# Fitting a minibinder to a winged helix-turn-helix regulator

How do you cover a greasy patch of protein when it is ringed with charges? That was the problem posed by this winged helix-turn-helix transcriptional regulator from an unclassified Haladaptatus. Its mostly helical site set nonpolar residues such as I35, F39 and V116 among acidic E31 and D112 and basic R15 and R20, so a binder had to bury hydrocarbon without stranding polar groups away from water.

Target sequence: MSDDDFPDPEAVLERGRRYRAKLDEYGEAAEKETITELFTLLGRAYALPVLHTFSWSDEPLRFSDLEDRLDVSPTTLSKRLSELTEAGLLTRRSYDEIPPRVEYEPTGAADDLAPVFIHLYEWASVHDLDGEE

The starting design was a 73-residue minibinder that met the site with two helices.

Starting sequence: SLEEELRIKAMVSASLQDAIEDAEDRIEAAEEEGDEDEESVLRGIKVLLILLLIQHDKALDEFLRAYEEVQAQ

Co-folded model of the target and the binder:
Amino acid sequence: MSDDDFPDPEAVLERGRRYRAKLDEYGEAAEKETITELFTLLGRAYALPVLHTFSWSDEPLRFSDLEDRLDVSPTTLSKRLSELTEAGLLTRRSYDEIPPRVEYEPTGAADDLAPVFIHLYEWASVHDLDGEE
Amino acid sequence: SLEEELRIKAMVSASLQDAIEDAEDRIEAAEEEGDEDEESVLRGIKVLLILLLIQHDKALDEFLRAYEEVQAQ
Repeated sequence: MSDDDFPDPEAVLERGRRYRAKLDEYGEAAEKETITELFTLLGRAYALPVLHTFSWSDEPLRFSDLEDRLDVSPTTLSKRLSELTEAGLLTRRSYDEIPPRVEYEPTGAADDLAPVFIHLYEWASVHDLDGEE
Repeated sequence: SLEEELRIKAMVSASLQDAIEDAEDRIEAAEEEGDEDEESVLRGIKVLLILLLIQHDKALDEFLRAYEEVQAQ
């Protein structure tokens, strides 16, 4: 029995069962609250487009880079960046230069959302959401 | 092949588990810093990842059993 090529399916399944127990401990009311808060944040105008822009960037982005790509007002963009940073989905860094340089980049928490969005995309592809066009 | 598909499904499950553990570590750090907004977002992410893992692992388990039946013939 060798485990040097890929994870053993039976062992992976056994470990995964432990997370089901963690969900049961969390409780239905807490589940609803945390998921609701997450989707409330992500449902604000341009919140998802801002995060999505980082998915195709290998570099931190400045405010002006995001503004140009998203065709969004500076006031709205500033609010979204602040909210996403406070939520721990973005990191803001300021560099001492003339003029000062401010950059944003996604955190590991934002990267953890990728599988969720991939699943939602797949769901949308299977269901006929474009029938109203 | 069937074996390649089984390996991919196992790797996906392992990746989801890694993401859940990363979220747990970040939740602990947010708790220690008293960052309630970040903690709430991270808990939402963790819950969604666990729900996805449960669904994925049902499919993995079913596929593994079918694969073993074919190999036993």

All structures and binding effects here are computed rather than measured, and may be mistaken. In each trial, a script mutated the best design so far, called the current lead, and the variant was compared with it.

## Trial 1: A19→S

A19→S, in the binder's first helix, had a strongly negative predicted effect. The alanine had only grazed target D112, yet with serine the binder could not be placed reliably. So slight a contact does not explain the loss, though serine is generally less comfortable in a helix.

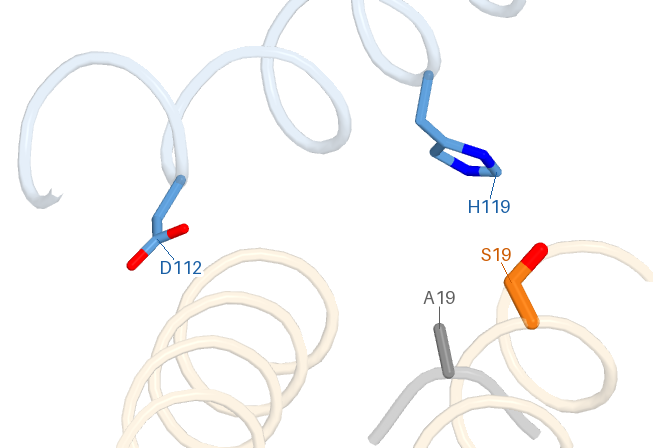
A19→S near target D112 and H119, with the old side chain in gray, the new one in orange and target residues in blue. These views use one predicted model apiece and draw its polar contacts as dashes; only those that persist from model to model count as bonds in the text.

## Trial 2: V41→T

For V41→T, in the second helix, the predicted effect was negative. Valine had rested against target A87 and L89. Threonine has nearly the same shape but trades a methyl for a hydroxyl, and this variant had no dependable bound structure to show how that group fitted.

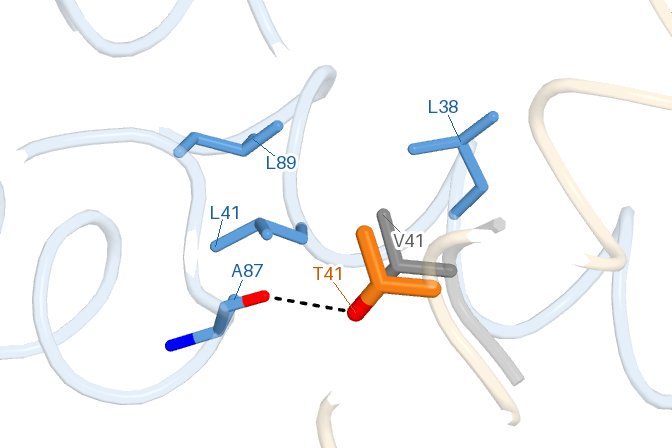
V41→T among target L38, L41, A87 and L89.

## Trial 3: E21→Q and I50→R

Together, E21→Q and I50→R had a positive predicted effect. In the first helix, glutamine kept the glutamate's hydrogen bond to target Y19 and also leaned against that residue. In the second, arginine retained the isoleucine's contacts with target Y19 and L23, added R20, and formed a salt bridge with E31.

Arginine plausibly suited this border because its long stem can pack while its tip pairs with an acid, although neither mutation was tested alone. Binder E24 lost its salt bridge to target K22, but both mutations entered the current lead.

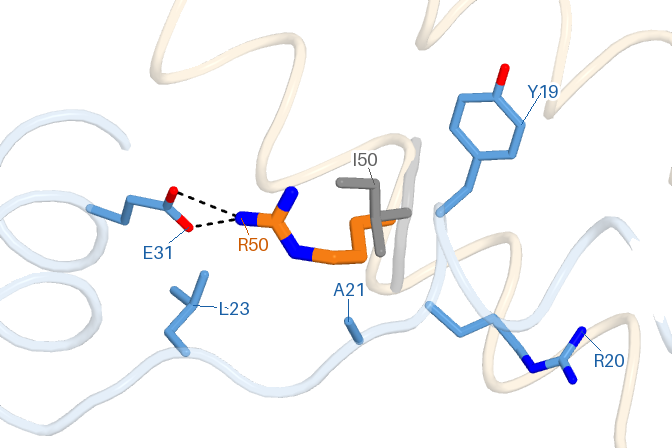
I50→R with target Y19, R20, A21, L23 and E31.

## Trial 4: L42→N

The predicted effect of L42→N was positive. Leucine in the second helix had lain against target A109, which asparagine only brushed. Nearby, binder A19 settled against target D112, binder D22 stopped pressing on that like-charged residue, and binder R26 formed a salt bridge with it.

The benefit may therefore have come from better charge pairing among the neighbors. N42 was carried forward.

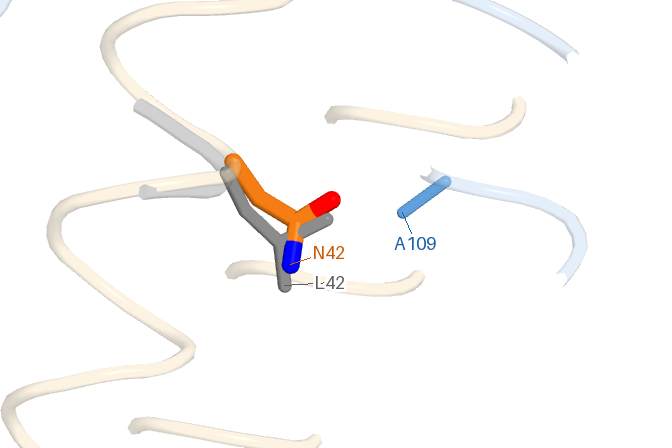
L42→N beside target A109.

## Trial 5: R7→M and L48→E

Combining R7→M with L48→E gave a strongly negative predicted effect. R7 in the first helix had touched target F6, while L48 in the second had nestled among target I35, F39 and V116. The variant had no trustworthy pose. Burying a carboxylate in that greasy patch is the likelier cause, but the two mutations were not separated.

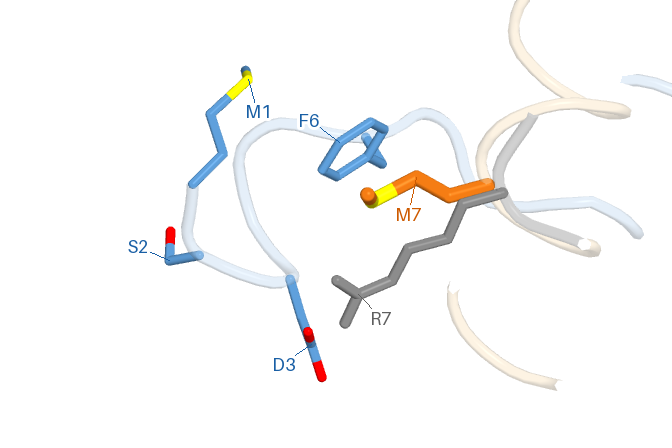
R7→M near target M1, S2, D3 and F6, with the variant laid onto the earlier pose.

## Trial 6: L53→W and D57→E

L53→W and D57→E, a turn apart on the second helix, were strongly negative in their predicted effect. Tryptophan kept the leucine's contacts with target Y19 and R20 and reached G16. Glutamate, however, only skimmed target V12, L13 and G16, losing the salt bridge that aspartate had made with R20.

Binder Q21 also lost its hydrogen bond to target Y19, which bonded to binder E24 instead. The larger pair may have disturbed a close fit.

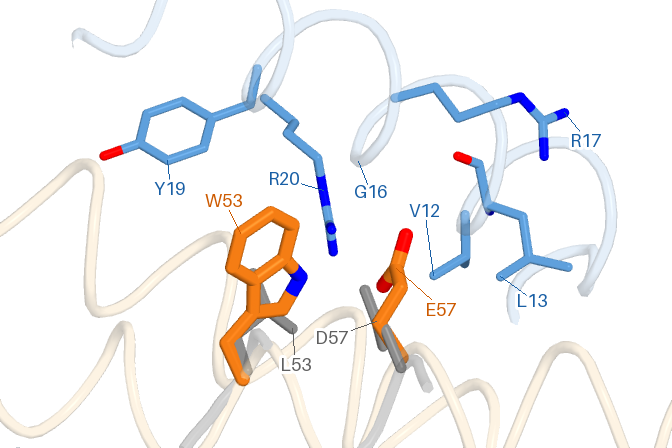
L53→W and D57→E facing target V12, L13, G16, R17, Y19 and R20.

## Trial 7: Q17→I and V41→T

With Q17→I and V41→T, the predicted effect was large and negative, and no reliable complex emerged. Q17 in the first helix had hydrogen-bonded to target R15 and the backbone of V12, bonds that an isoleucine side chain cannot make. V41 again gave way to threonine beside target A87 and L89. That mutation had already fared poorly alone, so the blame cannot be assigned to position 17.

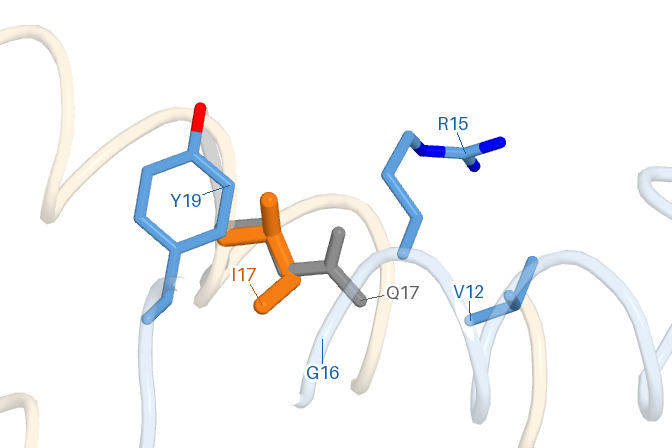
Q17→I near target V12, R15, G16 and Y19, with the variant laid onto the earlier pose.

## Trial 8: R26→Y and L52→M

A negative predicted effect followed R26→Y and L52→M. Tyrosine in the first helix lay against target G108 and A109 but could not replace the arginine's salt bridge to D112, and binder D22 crowded that acid again. Methionine in the second helix preserved the leucine's contacts with target P115, V116 and H119. The lost charge pair seems the better explanation, though methionine's share is unknown.

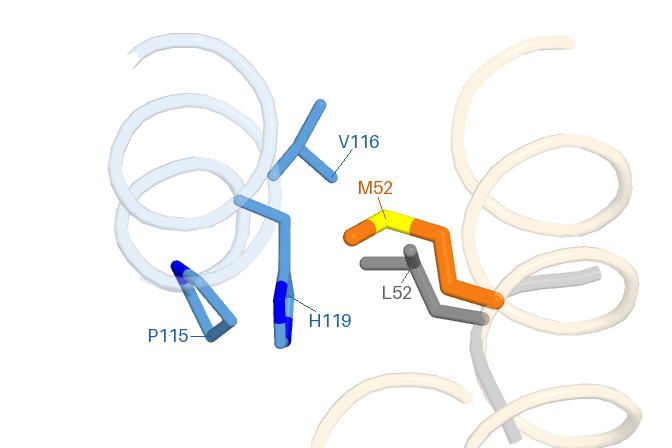
L52→M against target P115, V116 and H119.

## Trial 9: L53→E

On its own, L53→E produced a strongly negative predicted effect. Leucine had covered target Y19 and R20, and with glutamate the binding geometry became uncertain. A nearby arginine might seem to invite an acid, but this position probably needed a nonpolar surface against the tyrosine ring and the arginine's stem.

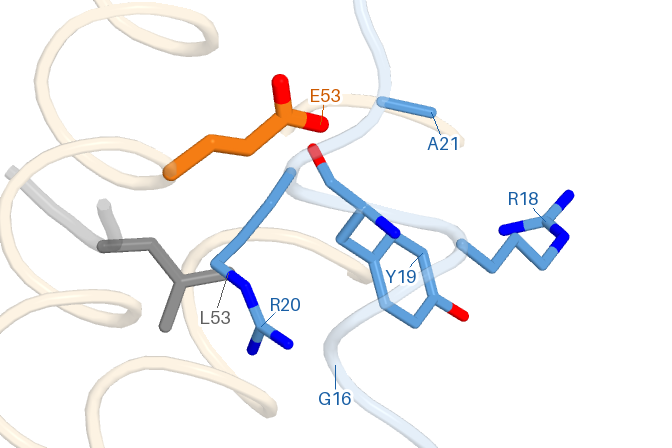
L53→E near target G16, R18, Y19, R20 and A21, with the variant laid onto the earlier pose.

## Trial 10: L16→E and I45→A

The predicted effect of L16→E with I45→A was sharply negative. L16 in the first helix had met target P115, whereas glutamate found no consistent partner. I45 in the second had spanned target A109 and L113, while alanine hardly reached A109. The binder adopted a different pose, perhaps because both mutations withdrew nonpolar surface from the same target helix.

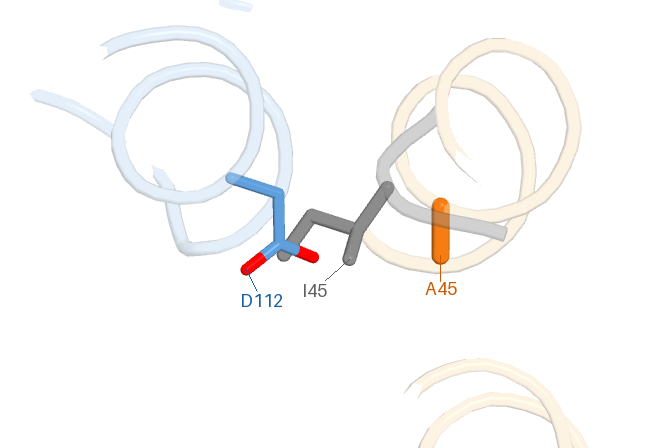
I45→A near target D112, with the old binder laid onto the new pose.

## Trial 11: A19→Y

A19→Y had a negative predicted effect. Tyrosine kept the alanine's contact with target D112 and extended to P115, so the added contact brought no reward and does not explain the decline. Since serine had also done poorly, this position may prefer a small, nonpolar, helix-friendly residue.

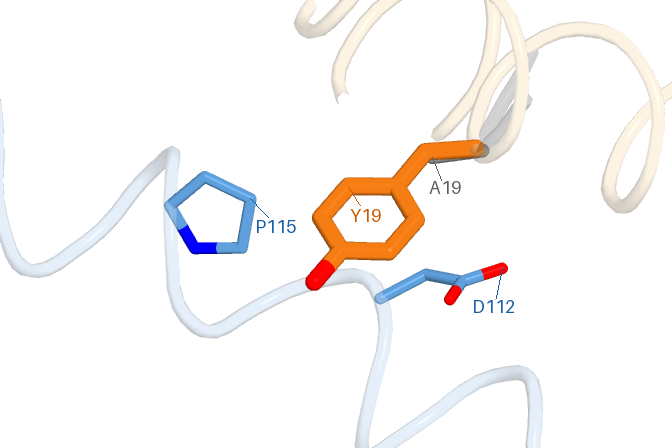
A19→Y beside target D112 and P115.

## Trial 12: V41→Y

For V41→Y, the predicted effect was heavily negative. Where valine had fitted against target A87 and L89, tyrosine left the complex without a credible arrangement. The aromatic ring was probably too large for the space.

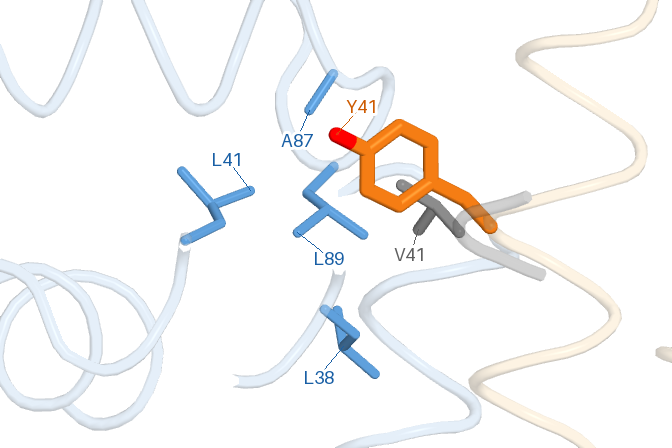
V41→Y among target L38, L41, A87 and L89.

## Trial 13: V41→T and G44→A

Pairing V41→T with G44→A yielded a positive predicted effect. Threonine kept the valine's contact with target L89 and hydrogen-bonded to the backbone of A87. A turn along the second helix, glycine had scarcely met target T34 and L38, while alanine's methyl sat against T34, I35 and L38.

Alanine may have filled a small hollow and steadied the helix, letting threonine's hydroxyl find its partner. That would fit threonine's poorer showings alongside glycine, but G44→A was never tried alone. Both mutations joined the current lead.

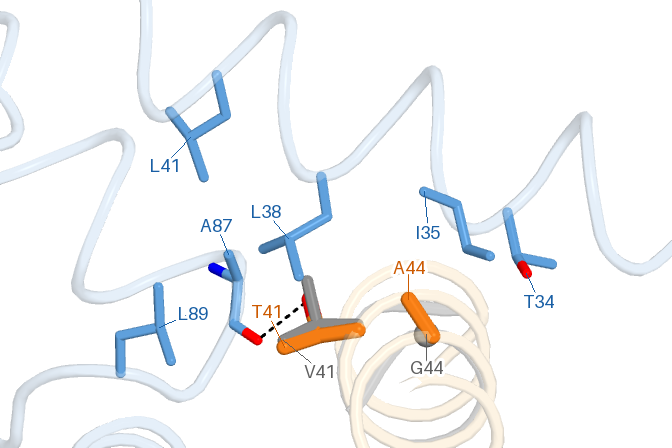
V41→T and G44→A with target T34, I35, L38, L41, A87 and L89.

## Trial 14: L49→F and L60→F

L49→F and L60→F, both in the second helix, came with a large negative predicted effect. L49 had been in only glancing contact with target D112 and V116, and L60 had rested on L13. The variant could not be positioned with confidence. Either rigid ring might have crowded the interface or the binder's own core.

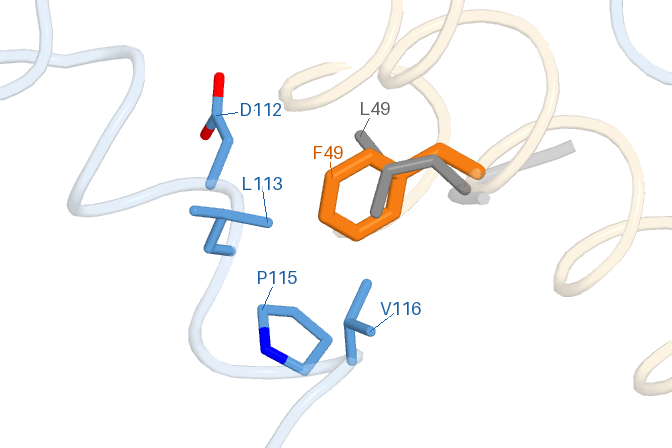
L49→F near target D112, L113, P115 and V116, with the variant laid onto the earlier pose.

## Trial 15: L52→A

The predicted effect was strongly negative for L52→A. Leucine had bridged target P115, V116 and H119, but alanine retained just a faint touch on H119. Binder L49 drew against target V116, apparently without making up the loss. This patch seemed to need a side chain long enough to cover it.

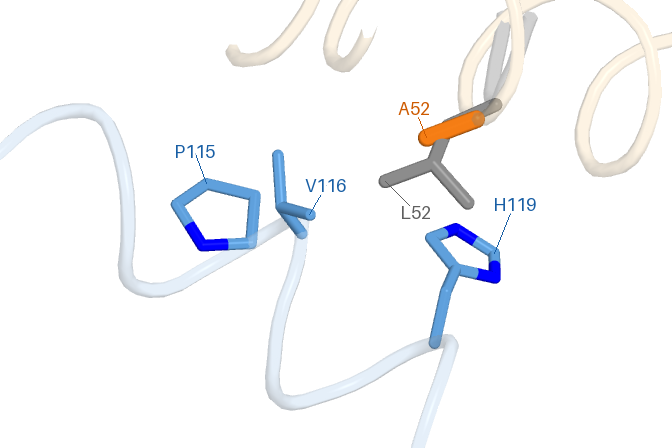
L52→A opposite target P115, V116 and H119.

## Trial 16: L6→V and L16→V

Together, L6→V and L16→V had a markedly negative predicted effect, leaving no reliable pose. These first-helix leucines had contacted target P9 and P115, respectively. Valine is shorter and less suited to helices, so reach or helix stability could have suffered at either position.

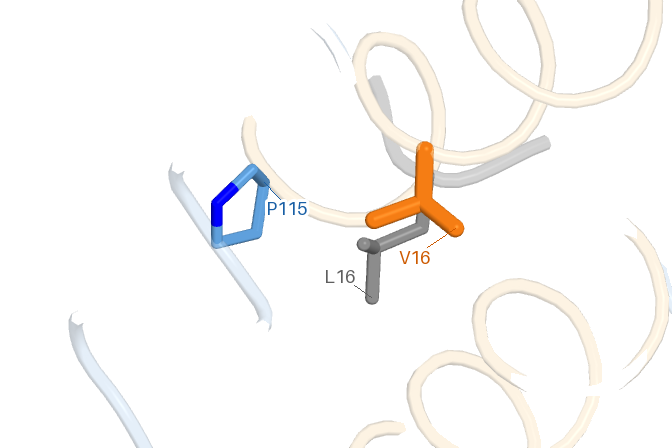
L16→V near target P115, with the variant laid onto the earlier pose.

## Trial 17: R26→Q

R26→Q was strongly negative in its predicted effect. Arginine had lain against target A109 and paired with D112, while glutamine made no lasting contact with the target. Farther away, the salt bridge between binder D18 and target R15 also disappeared. Alongside the tyrosine variant, this suggests that position 26 benefited from a long, positively charged side chain.

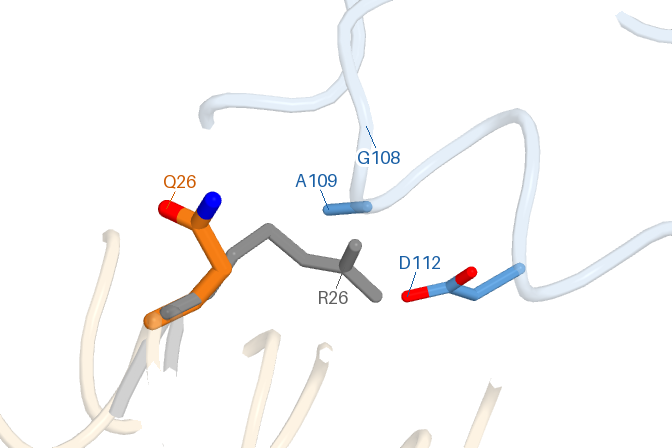
R26→Q near target G108, A109 and D112.

## Trial 18: A44→Y and D57→A

A44→Y with D57→A brought a large negative predicted effect, and the bound arrangement was uncertain. Tyrosine was probably too bulky for the spot that A44 had occupied against target T34, I35 and L38. Alanine at position 57 could not form the aspartate's salt bridge with target R20. Either change could account for the result.

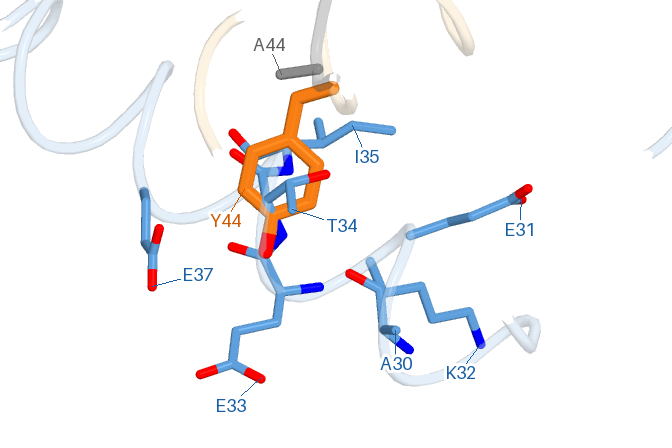
A44→Y near target A30, E31, K32, E33, T34, I35 and E37, with the variant laid onto the earlier pose.

## Trial 19: R43→H and L64→Q

For R43→H and L64→Q, the predicted effect was strongly negative. On the second helix, R43 had leaned on target T34, and L64 on P9 and E10. The variant gave no dependable complex. Histidine shortens one side chain and glutamine makes the other polar, but their separate costs are unknown.

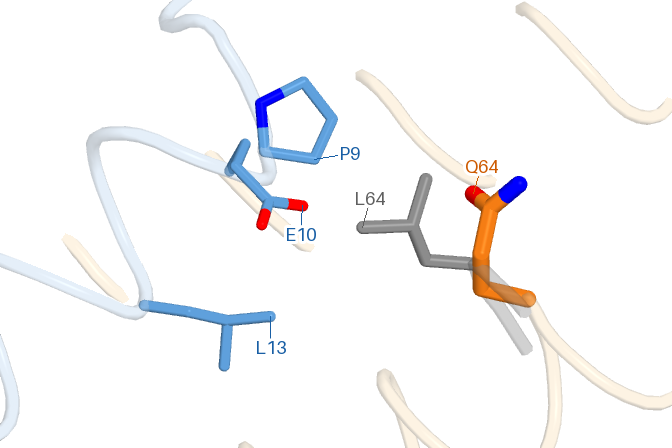
L64→Q near target P9, E10 and L13, with the variant laid onto the earlier pose.

## The resulting design

The best design came from trial 13 and carried E21→Q, V41→T, L42→N, G44→A and I50→R. Its predicted binding was far better than that of the start, and its interface was modelled with confidence.

Final sequence: SLEEELRIKAMVSASLQDAIQDAEDRIEAAEEEGDEDEESTNRAIKVLLRLLLIQHDKALDEFLRAYEEVQAQ

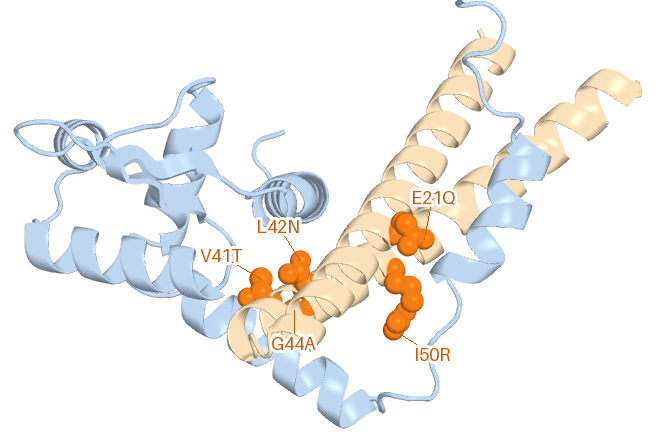
The whole final complex, with the target in pale blue, the binder in pale orange and side chains that differ from the start as orange spheres.

## What this target wants

The predictions favor a nonpolar center, with binder L52 covering target P115, V116 and H119, and binder L53 against target Y19 and R20. Binder L16, I45 and L48 also appear to carry the interface, although they were changed only in paired mutations. Tight spots favor small residues: alanine at 19, and threonine at 41 when accompanied by alanine at 44.

Around that center, they favor polar side chains with specific partners. The best-supported is binder R26, whose pairing with target D112 appeared once position 42 became asparagine. The modelled interface also paired binder R50 with target E31 and binder D57 with target R20, while binder Q17 and Q21 hydrogen-bonded to the target helix bearing R15 and Y19.

The predictions argue against putting acids on the nonpolar face, trimming its leucines, removing the charge at position 26, or forcing aromatic rings into close-fitting positions. They favor side chains matched in size and polarity to the spot, even over larger ones that touch more of the target.